Mutational analysis of a nanobody designed against a tyrosine–tRNA ligase S4 domain

The starting design was a nanobody that sat against the S4 RNA-binding domain of Rickettsia conorii tyrosine–tRNA ligase, mainly through its CDR3 loop. Every structure and binding outcome described here was computed, and none was measured. Numbering is sequential along each chain and follows no antibody scheme.

Target: ISAYELFHEAGLATSKSEARKLIRGNGAKINDRLVEDENMIINTNFLLDKKVIKLSAGKKKHILVRV

Starting nanobody: QVQLVETGGGLVQPGGSLRLSCTASGFSIDNFSLRWVRQAPGKGLEWLSGIDSYGDRTTYADSVKGRFTISRDNAKNTLYLQMNSLQPDDTAVYFCAAEFVLKLGGLYLRAETDYWGQGTQVTVSS

Structure prediction before any mutation:
Amino acid sequence: ISAYELFHEAGLATSKSEARKLIRGNGAKINDRLVEDENMIINTNFLLDKKVIKLSAGKKKHILVRV
Amino acid sequence: QVQLVETGGGLVQPGGSLRLSCTASGFSIDNFSLRWVRQAPGKGLEWLSGIDSYGDRTTYADSVKGRFTISRDNAKNTLYLQMNSLQPDDTAVYFCAAEFVLKLGGLYLRAETDYWGQGTQVTVSS
């Protein structure tokens, strides 16, 4: 899954277009690191301690997804 | 704006039927596990039924099994609860909730934070 798809599907952006705008505007983070490429592929290497991924949209919206 | 909205509640006589709908806006339900929960007056939340993101697996609380049917229509972004053989004990506010599920390398990851609707009142009165 790509970063822009993930942010849209998780409900952090209202559309795929808005997800792309969020990422291009430096408003999206995965594990507190900036997402620079909206087409970046998200895989199990993103799991912190093999258990959790943190998604952030701006400063106020955060979602933890875990095994 | 992410939102879940329940509709279809109302007043029904014992033995009657209602179909509840829960429509999502601002996100797609495609990768969400969905459920119905109710809260009777003065009671805590009671989980009723769940359906996975693929629609292949449904589960029911014993109290509603055989009477209630959960379903989803991802094209309409909507979750349903068909309620048959309603009794006064079924009087409650009914909520839908959505849990994001990410499939990643053979693993299923679940979000800690759910989206919830505001609820719809169902009253079963003799």
């Amino acid at each position: 899954i790509s970063a822009y798809e993930l942010f849209h599907e998780a409900g952090l952006a209202t559309s795929k277009s808005e997800a792309r705008k969020l990422i291009r505007g430096n408003g999206a983070k995965i594990n507190d690191r900036l997402v620079e490429d909206e087409n970046m592929i998200i895989n199990t290497n993103f799991l912190l301690d093999k258990k959790v991924i943190k998604l952030s949209a701006g400063k106020k919206k955060h979602i933890l997804v875990r095994v | 704006q992410v939102q879940l909205v329940e509709t279809g509640g109302g007043l029904v006589q014992p033995g009657g039927s209602l179909r509840l709908s829960c429509t999502a806006s601002g996100f797609s339900i495609d990768n969400f596990s969905l459920r119905w929960v109710r809260q009777a007056p003065g009671k805590g939340l009671e989980w009723l039924s769940g359906i996975d993101s693929y629609g292949d697996r449904t589960t029911y609380a014993d109290s509603v099994k055989g009477r209630f049917t959960i379903s989803r229509d991802n094209a309409k972004n909507t979750l349903y609860l068909q309620m048959n053989s309603l009794q006064p004990d079924d009087t409650a506010v009914y909520f839908c909730a959505a849990e994001f599920v990410l499939k990643l390398g053979g693993l299923y990851l679940r979000a800690e934070t759910d989206y919830w609707g505001q609820g719809t009142q169902v009253t079963v009165s003799s």

In CDR3, Arg110 and Glu112 made backbone hydrogen bonds with target strand residues Arg66 and Leu64, respectively, while Leu109 lay against target Leu47, Ile53 and Val65 through Val67. Binder Phe100 spanned target Val65 and the helix bearing Leu6, Glu9 and Ala10, which binder Asn31, Leu102 and Tyr115 also reached. Binder Leu104 touched target Asn43 and Thr44, and framework Val2 met target Gly11. Each variant was compared with its parent, the best design at that point.

Arg110Pro, in CDR3, decreased predicted affinity. The arginine's backbone had hydrogen-bonded to that of target Arg66, whereas the variant could not be placed reliably on the target. Proline lacks an amide hydrogen and restricts the main chain, so it probably disrupted this pairing.

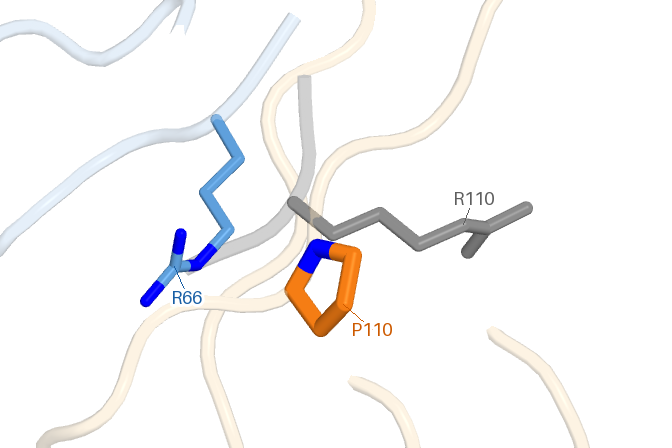
Arg110Pro beside target Arg66, with the old side chain in gray, the new one in orange and the target in blue. The close-ups each come from a single predicted structure, whose polar contacts are dashed; the text goes by what most predictions agree on, which may be fewer bonds.

Ser33Asp, in CDR1, strengthened predicted binding and was carried forward. Neither serine nor aspartate made a consistent contact with the target, so the contacts did not explain the gain.

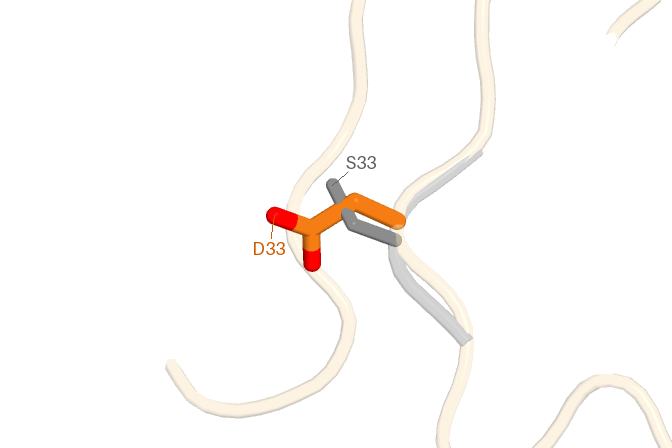
Ser33Asp, with no target residue near enough to draw.

The Asn31Tyr variant underperformed its parent in silico. Asn31, in CDR1, had formed a hydrogen bond with Glu9 on the target helix, and with tyrosine no dependable binding arrangement emerged. The bulky ring may have been unable to fit where the small amide reached the glutamate. Asparagine was retained.

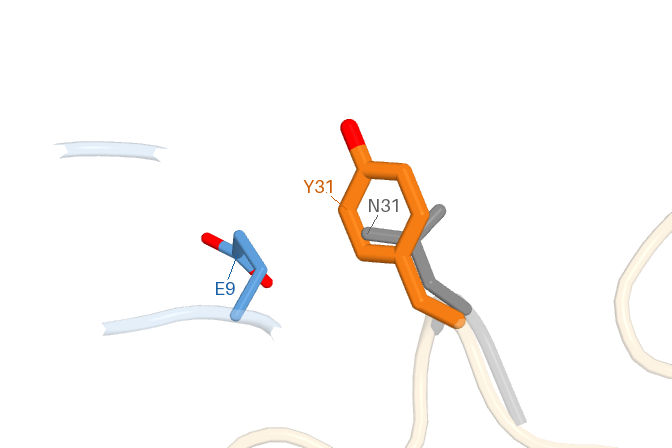
Asn31Tyr next to target Glu9.

Asp52Glu left predicted affinity about the same and was not adopted. The mutation lengthened a CDR2 side chain while preserving its charge, and neither acid engaged the target steadily.

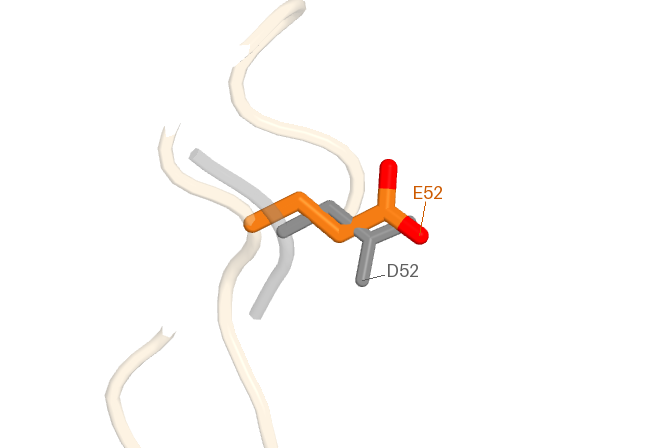
Asp52Glu, with no target residue within drawing range.

Arg110Pro, tested again on the parent carrying Asp33, made predicted binding far weaker. In place of the backbone pairing with target Arg66, there was again no well-defined complex. The repeat supported the inference that this stretch of CDR3 needed a main chain able to lie along the target strand.

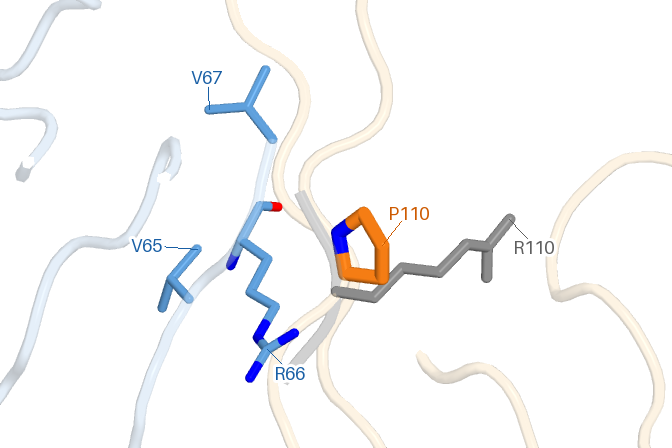
Arg110Pro with target Val65, Arg66 and Val67.

Arg110Tyr was predicted to be harmless but offered no advantage, and the parent stood. Tyrosine preserved the backbone hydrogen bond with target Arg66, and elsewhere binder Phe32 came to rest against target Ala10. An interaction made through the main chain could plausibly accept a very different side chain while still excluding proline.

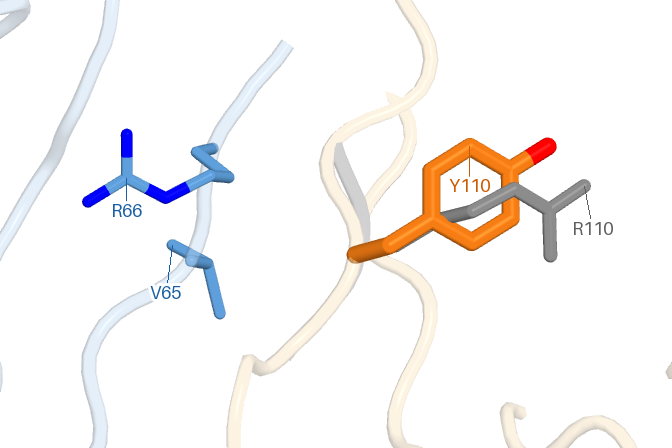
Arg110Tyr alongside target Val65 and Arg66.

Glu112Asp, in CDR3, had little effect on predicted binding and was set aside. The shorter acid kept the backbone pairing and packing with target Leu64 and added a hydrogen bond to that residue's main chain, but lost the salt bridge and packing with target Arg66. Either the new bond compensated or the salt bridge had contributed little.

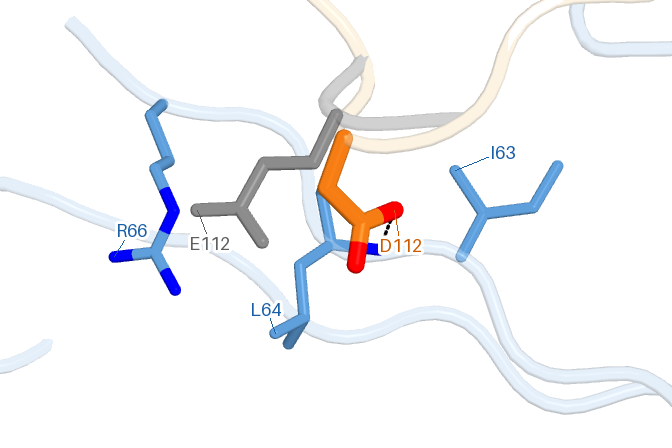
Glu112Asp among target Ile63, Leu64 and Arg66.

The double mutation Phe32Tyr/Arg110Tyr roughly matched the parent in silico and was not kept. In CDR1, Phe32 had only grazed target Glu9 and Ala10, whereas Tyr32 leaned on Glu9 and hydrogen-bonded to its backbone. Binder Tyr110 maintained the pairing with target Arg66. The added contacts brought no net benefit in this setting.

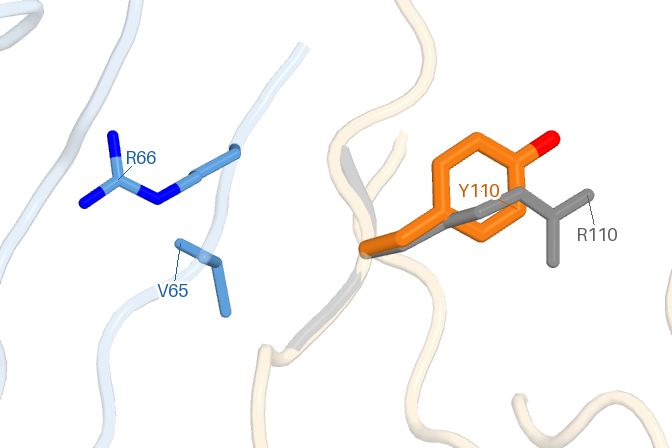
The Arg110Tyr part of the double mutation, with target Val65 and Arg66.

Predicted affinity increased with Ser28Pro, and this variant became the parent. The CDR1 serine had made no lasting contact, but proline settled against His8 and Glu9 of the target helix. Its ring probably supplied a compact packing surface, and the rigidity that seemed unsuitable at binder position 110 may have steadied the loop here.

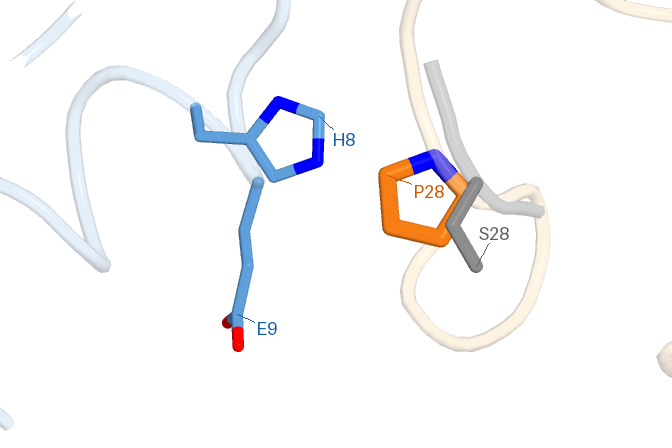
Ser28Pro beside target His8 and Glu9.

Gly105Glu, in CDR3, made predicted binding slightly stronger and was retained. Glycine had scarcely reached Thr44, a helical residue of the target, while glutamate lay against it and hydrogen-bonded to both its backbone and its side chain. A carboxylate can accept bonds from amide and hydroxyl groups, although the cost of shedding water may have limited the gain.

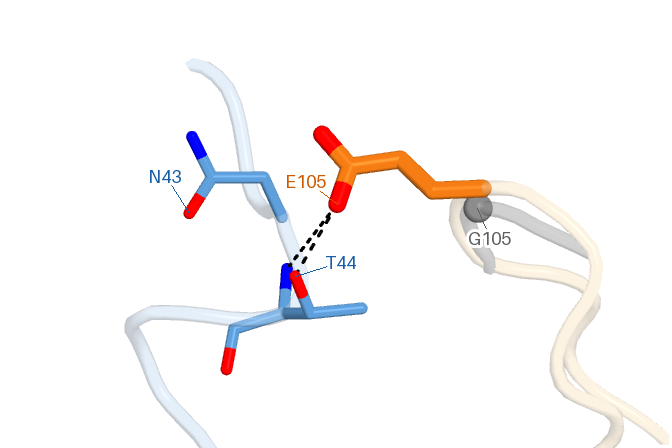
Gly105Glu near target Asn43 and Thr44.

With Arg110Glu, predicted affinity was essentially unchanged, so arginine stayed. The backbone bond to target Arg66 survived the charge reversal, but no salt bridge formed with it. Binder Leu104 gained packing against target Thr44, while binder Glu105 lost its bond to that residue's backbone. Charge at position 110 appeared to matter little.

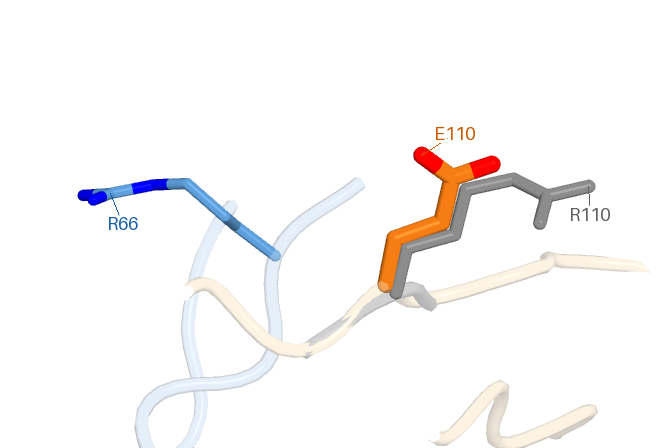
Arg110Glu next to target Arg66.

Leu107Ile/Arg110Tyr outperformed the parent in silico, and both CDR3 mutations were carried forward. Leu107 had only brushed target Thr44, Leu47 and Val67, whereas Ile107 packed against Val67, and Tyr110 kept the backbone bond to target Arg66. Binder Leu104 also gained contact with target Ile42, and binder Leu109 lost its contact with target Val67. Isoleucine branches closer to the backbone and may have fitted the valine better, but it was never tested alone, so the gain belonged to the pair.

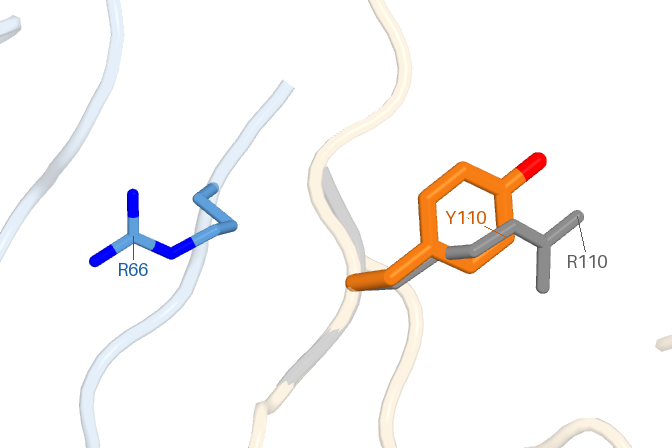
The Arg110Tyr part of the double mutation, beside target Arg66.

Phe32Tyr, now made alone, was predicted to be helpful and entered the parent. Phenylalanine had rested on target Ala10. Tyrosine instead packed against target Glu9 and hydrogen-bonded to the backbones of Glu9 and Ala10, while binder Leu102 gained contact with target Ile1. The added hydroxyl probably anchored CDR1 to the end of the helix. Because the same mutation had been neutral when paired with Arg110Tyr, its benefit may have depended on intervening changes such as Ser28Pro.

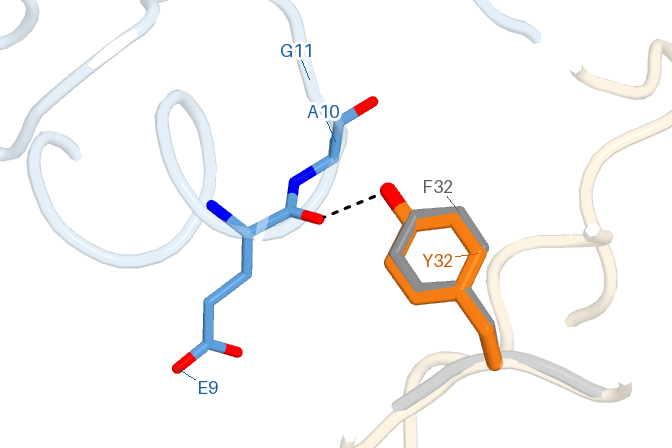
Phe32Tyr with target Glu9, Ala10 and Gly11.

Tyr108Leu made no appreciable difference to predicted binding and was dropped. Both residues merely skimmed target Arg66 and Val67, which suggested that this CDR3 side chain contributed little, although its neighbors on either side were engaged.

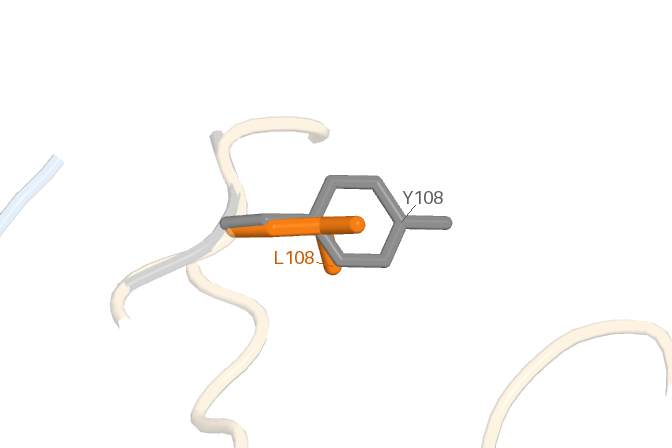
Tyr108Leu, with no target residue close enough to show.

Asp33Asn increased predicted affinity and gave the next parent. As with serine and aspartate, asparagine at this CDR1 position had no persistent target contact, leaving the result unexplained. The gain with a neutral amide did argue against a need for negative charge there.

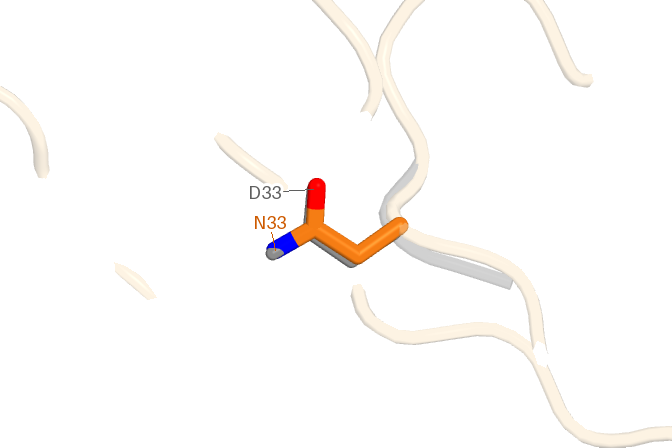
Asp33Asn, with no target residue in drawing range.

Asp30Ser was neutral in silico and was not taken up. Neither side chain at this CDR1 position held a contact with the target. Binder Ile107 picked up packing against target Thr44, without evident benefit.

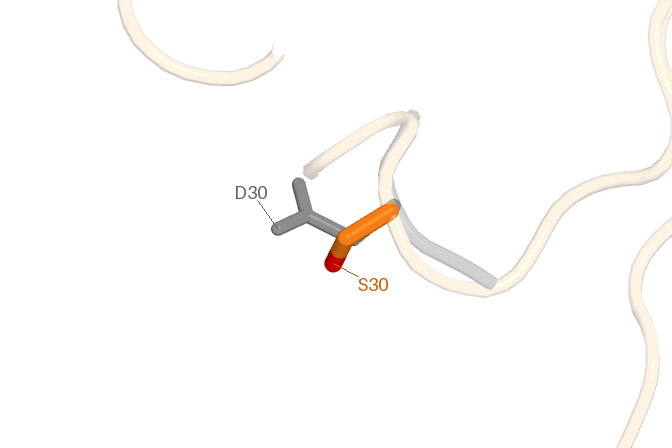
Asp30Ser, with no target residue near enough to appear.

Predicted binding held about level with Phe100Trp, and phenylalanine was kept. The larger CDR3 ring retained contacts with target Leu6, Glu9, Ala10 and Val65 and extended to target Leu55 and Ile63. However, binder Tyr32 lost its bond to the target Ala10 backbone, and binder Leu102 and Leu104 parted from target Ile1 and Ile42, respectively. The wider hydrophobic coverage may have been offset by these losses.

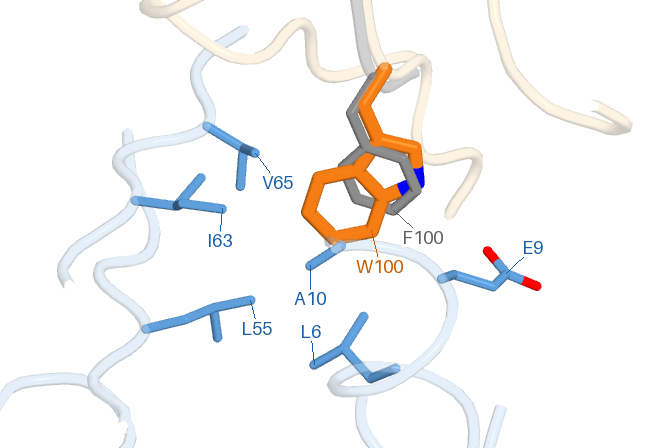
Phe100Trp among target Leu6, Glu9, Ala10, Leu55, Ile63 and Val65.

Tyr115Phe was predicted to be harmless, though it did not displace the parent. Without its hydroxyl, this CDR3 residue lost the hydrogen bond to the target Ala10 backbone and only lightly touched target Ala10 and Gly11. Binder Tyr32 also lost its bond to that alanine, and binder Ile107 its packing against target Val67. These interactions seemed dispensable in this background.

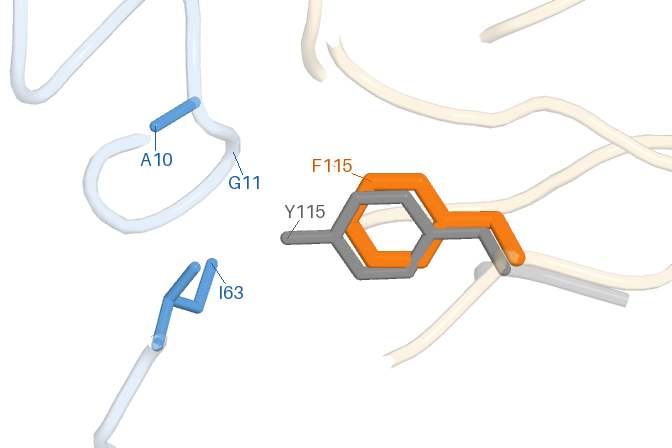
Tyr115Phe near target Ala10, Gly11 and Ile63.

Pro28Asn/Glu105Thr sharply decreased predicted affinity and was rejected. In the parent, Pro28 had lain against target His8 and Glu9, and Glu105 had hydrogen-bonded to target Thr44. The variant had no reliable placement. Asparagine may have loosened CDR1, and threonine may have been too short to replace glutamate in CDR3, but their effects could not be separated.

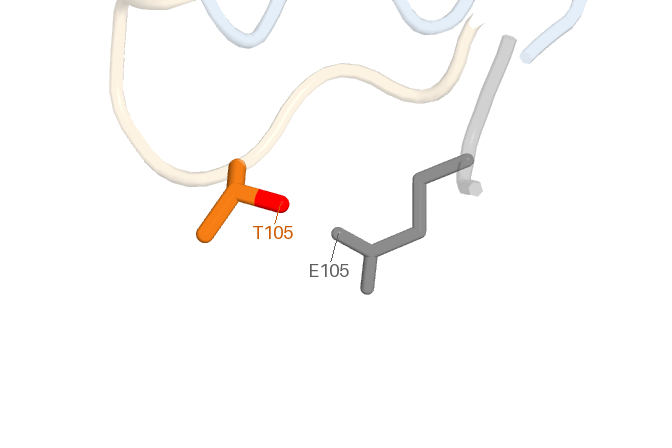
Glu105Thr, with the old binder laid onto the new pose and no target residue close enough to draw.

The best design overall carried Ser28Pro/Phe32Tyr/Ser33Asn/Gly105Glu/Leu107Ile/Arg110Tyr. Its predicted binding was far stronger than that of the starting nanobody, and its interface was modelled with confidence.

Final nanobody: QVQLVETGGGLVQPGGSLRLSCTASGFPIDNYNLRWVRQAPGKGLEWLSGIDSYGDRTTYADSVKGRFTISRDNAKNTLYLQMNSLQPDDTAVYFCAAEFVLKLEGIYLYAETDYWGQGTQVTVSS

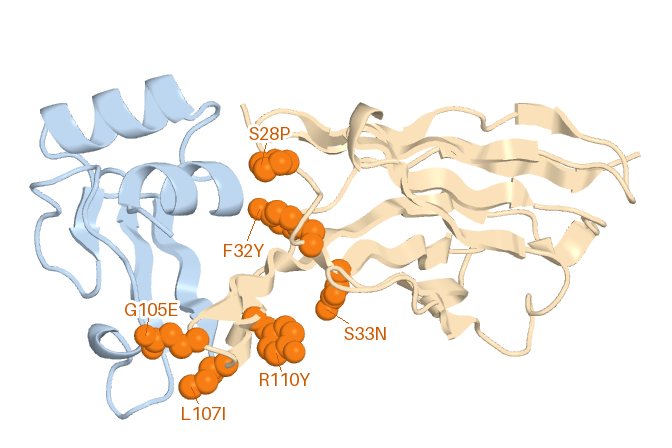
The whole final complex, with the target in pale blue, the binder in pale orange and side chains that differ from the start as orange spheres.

Taken together, the predictions favored a binder that paired CDR3 with the target strand at Leu64 and Arg66 while holding the target helix around Glu9. The pairing ran through the backbones of binder positions 110, which accepted arginine, tyrosine or glutamate, and 112, which accepted either acid. At the helix, the preferred CDR1 residues were a compact proline at 28, a hydrogen-bonding asparagine at 31 and, in the later background, a tyrosine at 32 that reached the target backbone. Asparagine was favored at binder position 33 for reasons the contacts did not reveal.

Nonpolar packing came from an aromatic ring at binder position 100, where phenylalanine sufficed, from leucines at 102, 104 and 109, which were never varied, and from Ile107, which was favored together with Tyr110. A glutamate at 105, bonded to target Thr44, added a little. Mutations at binder positions 30, 52, 108 and 115 made little predicted difference. The predictions argued against proline at 110, tyrosine at 31, and the joint replacement of Pro28 and Glu105 with asparagine and threonine.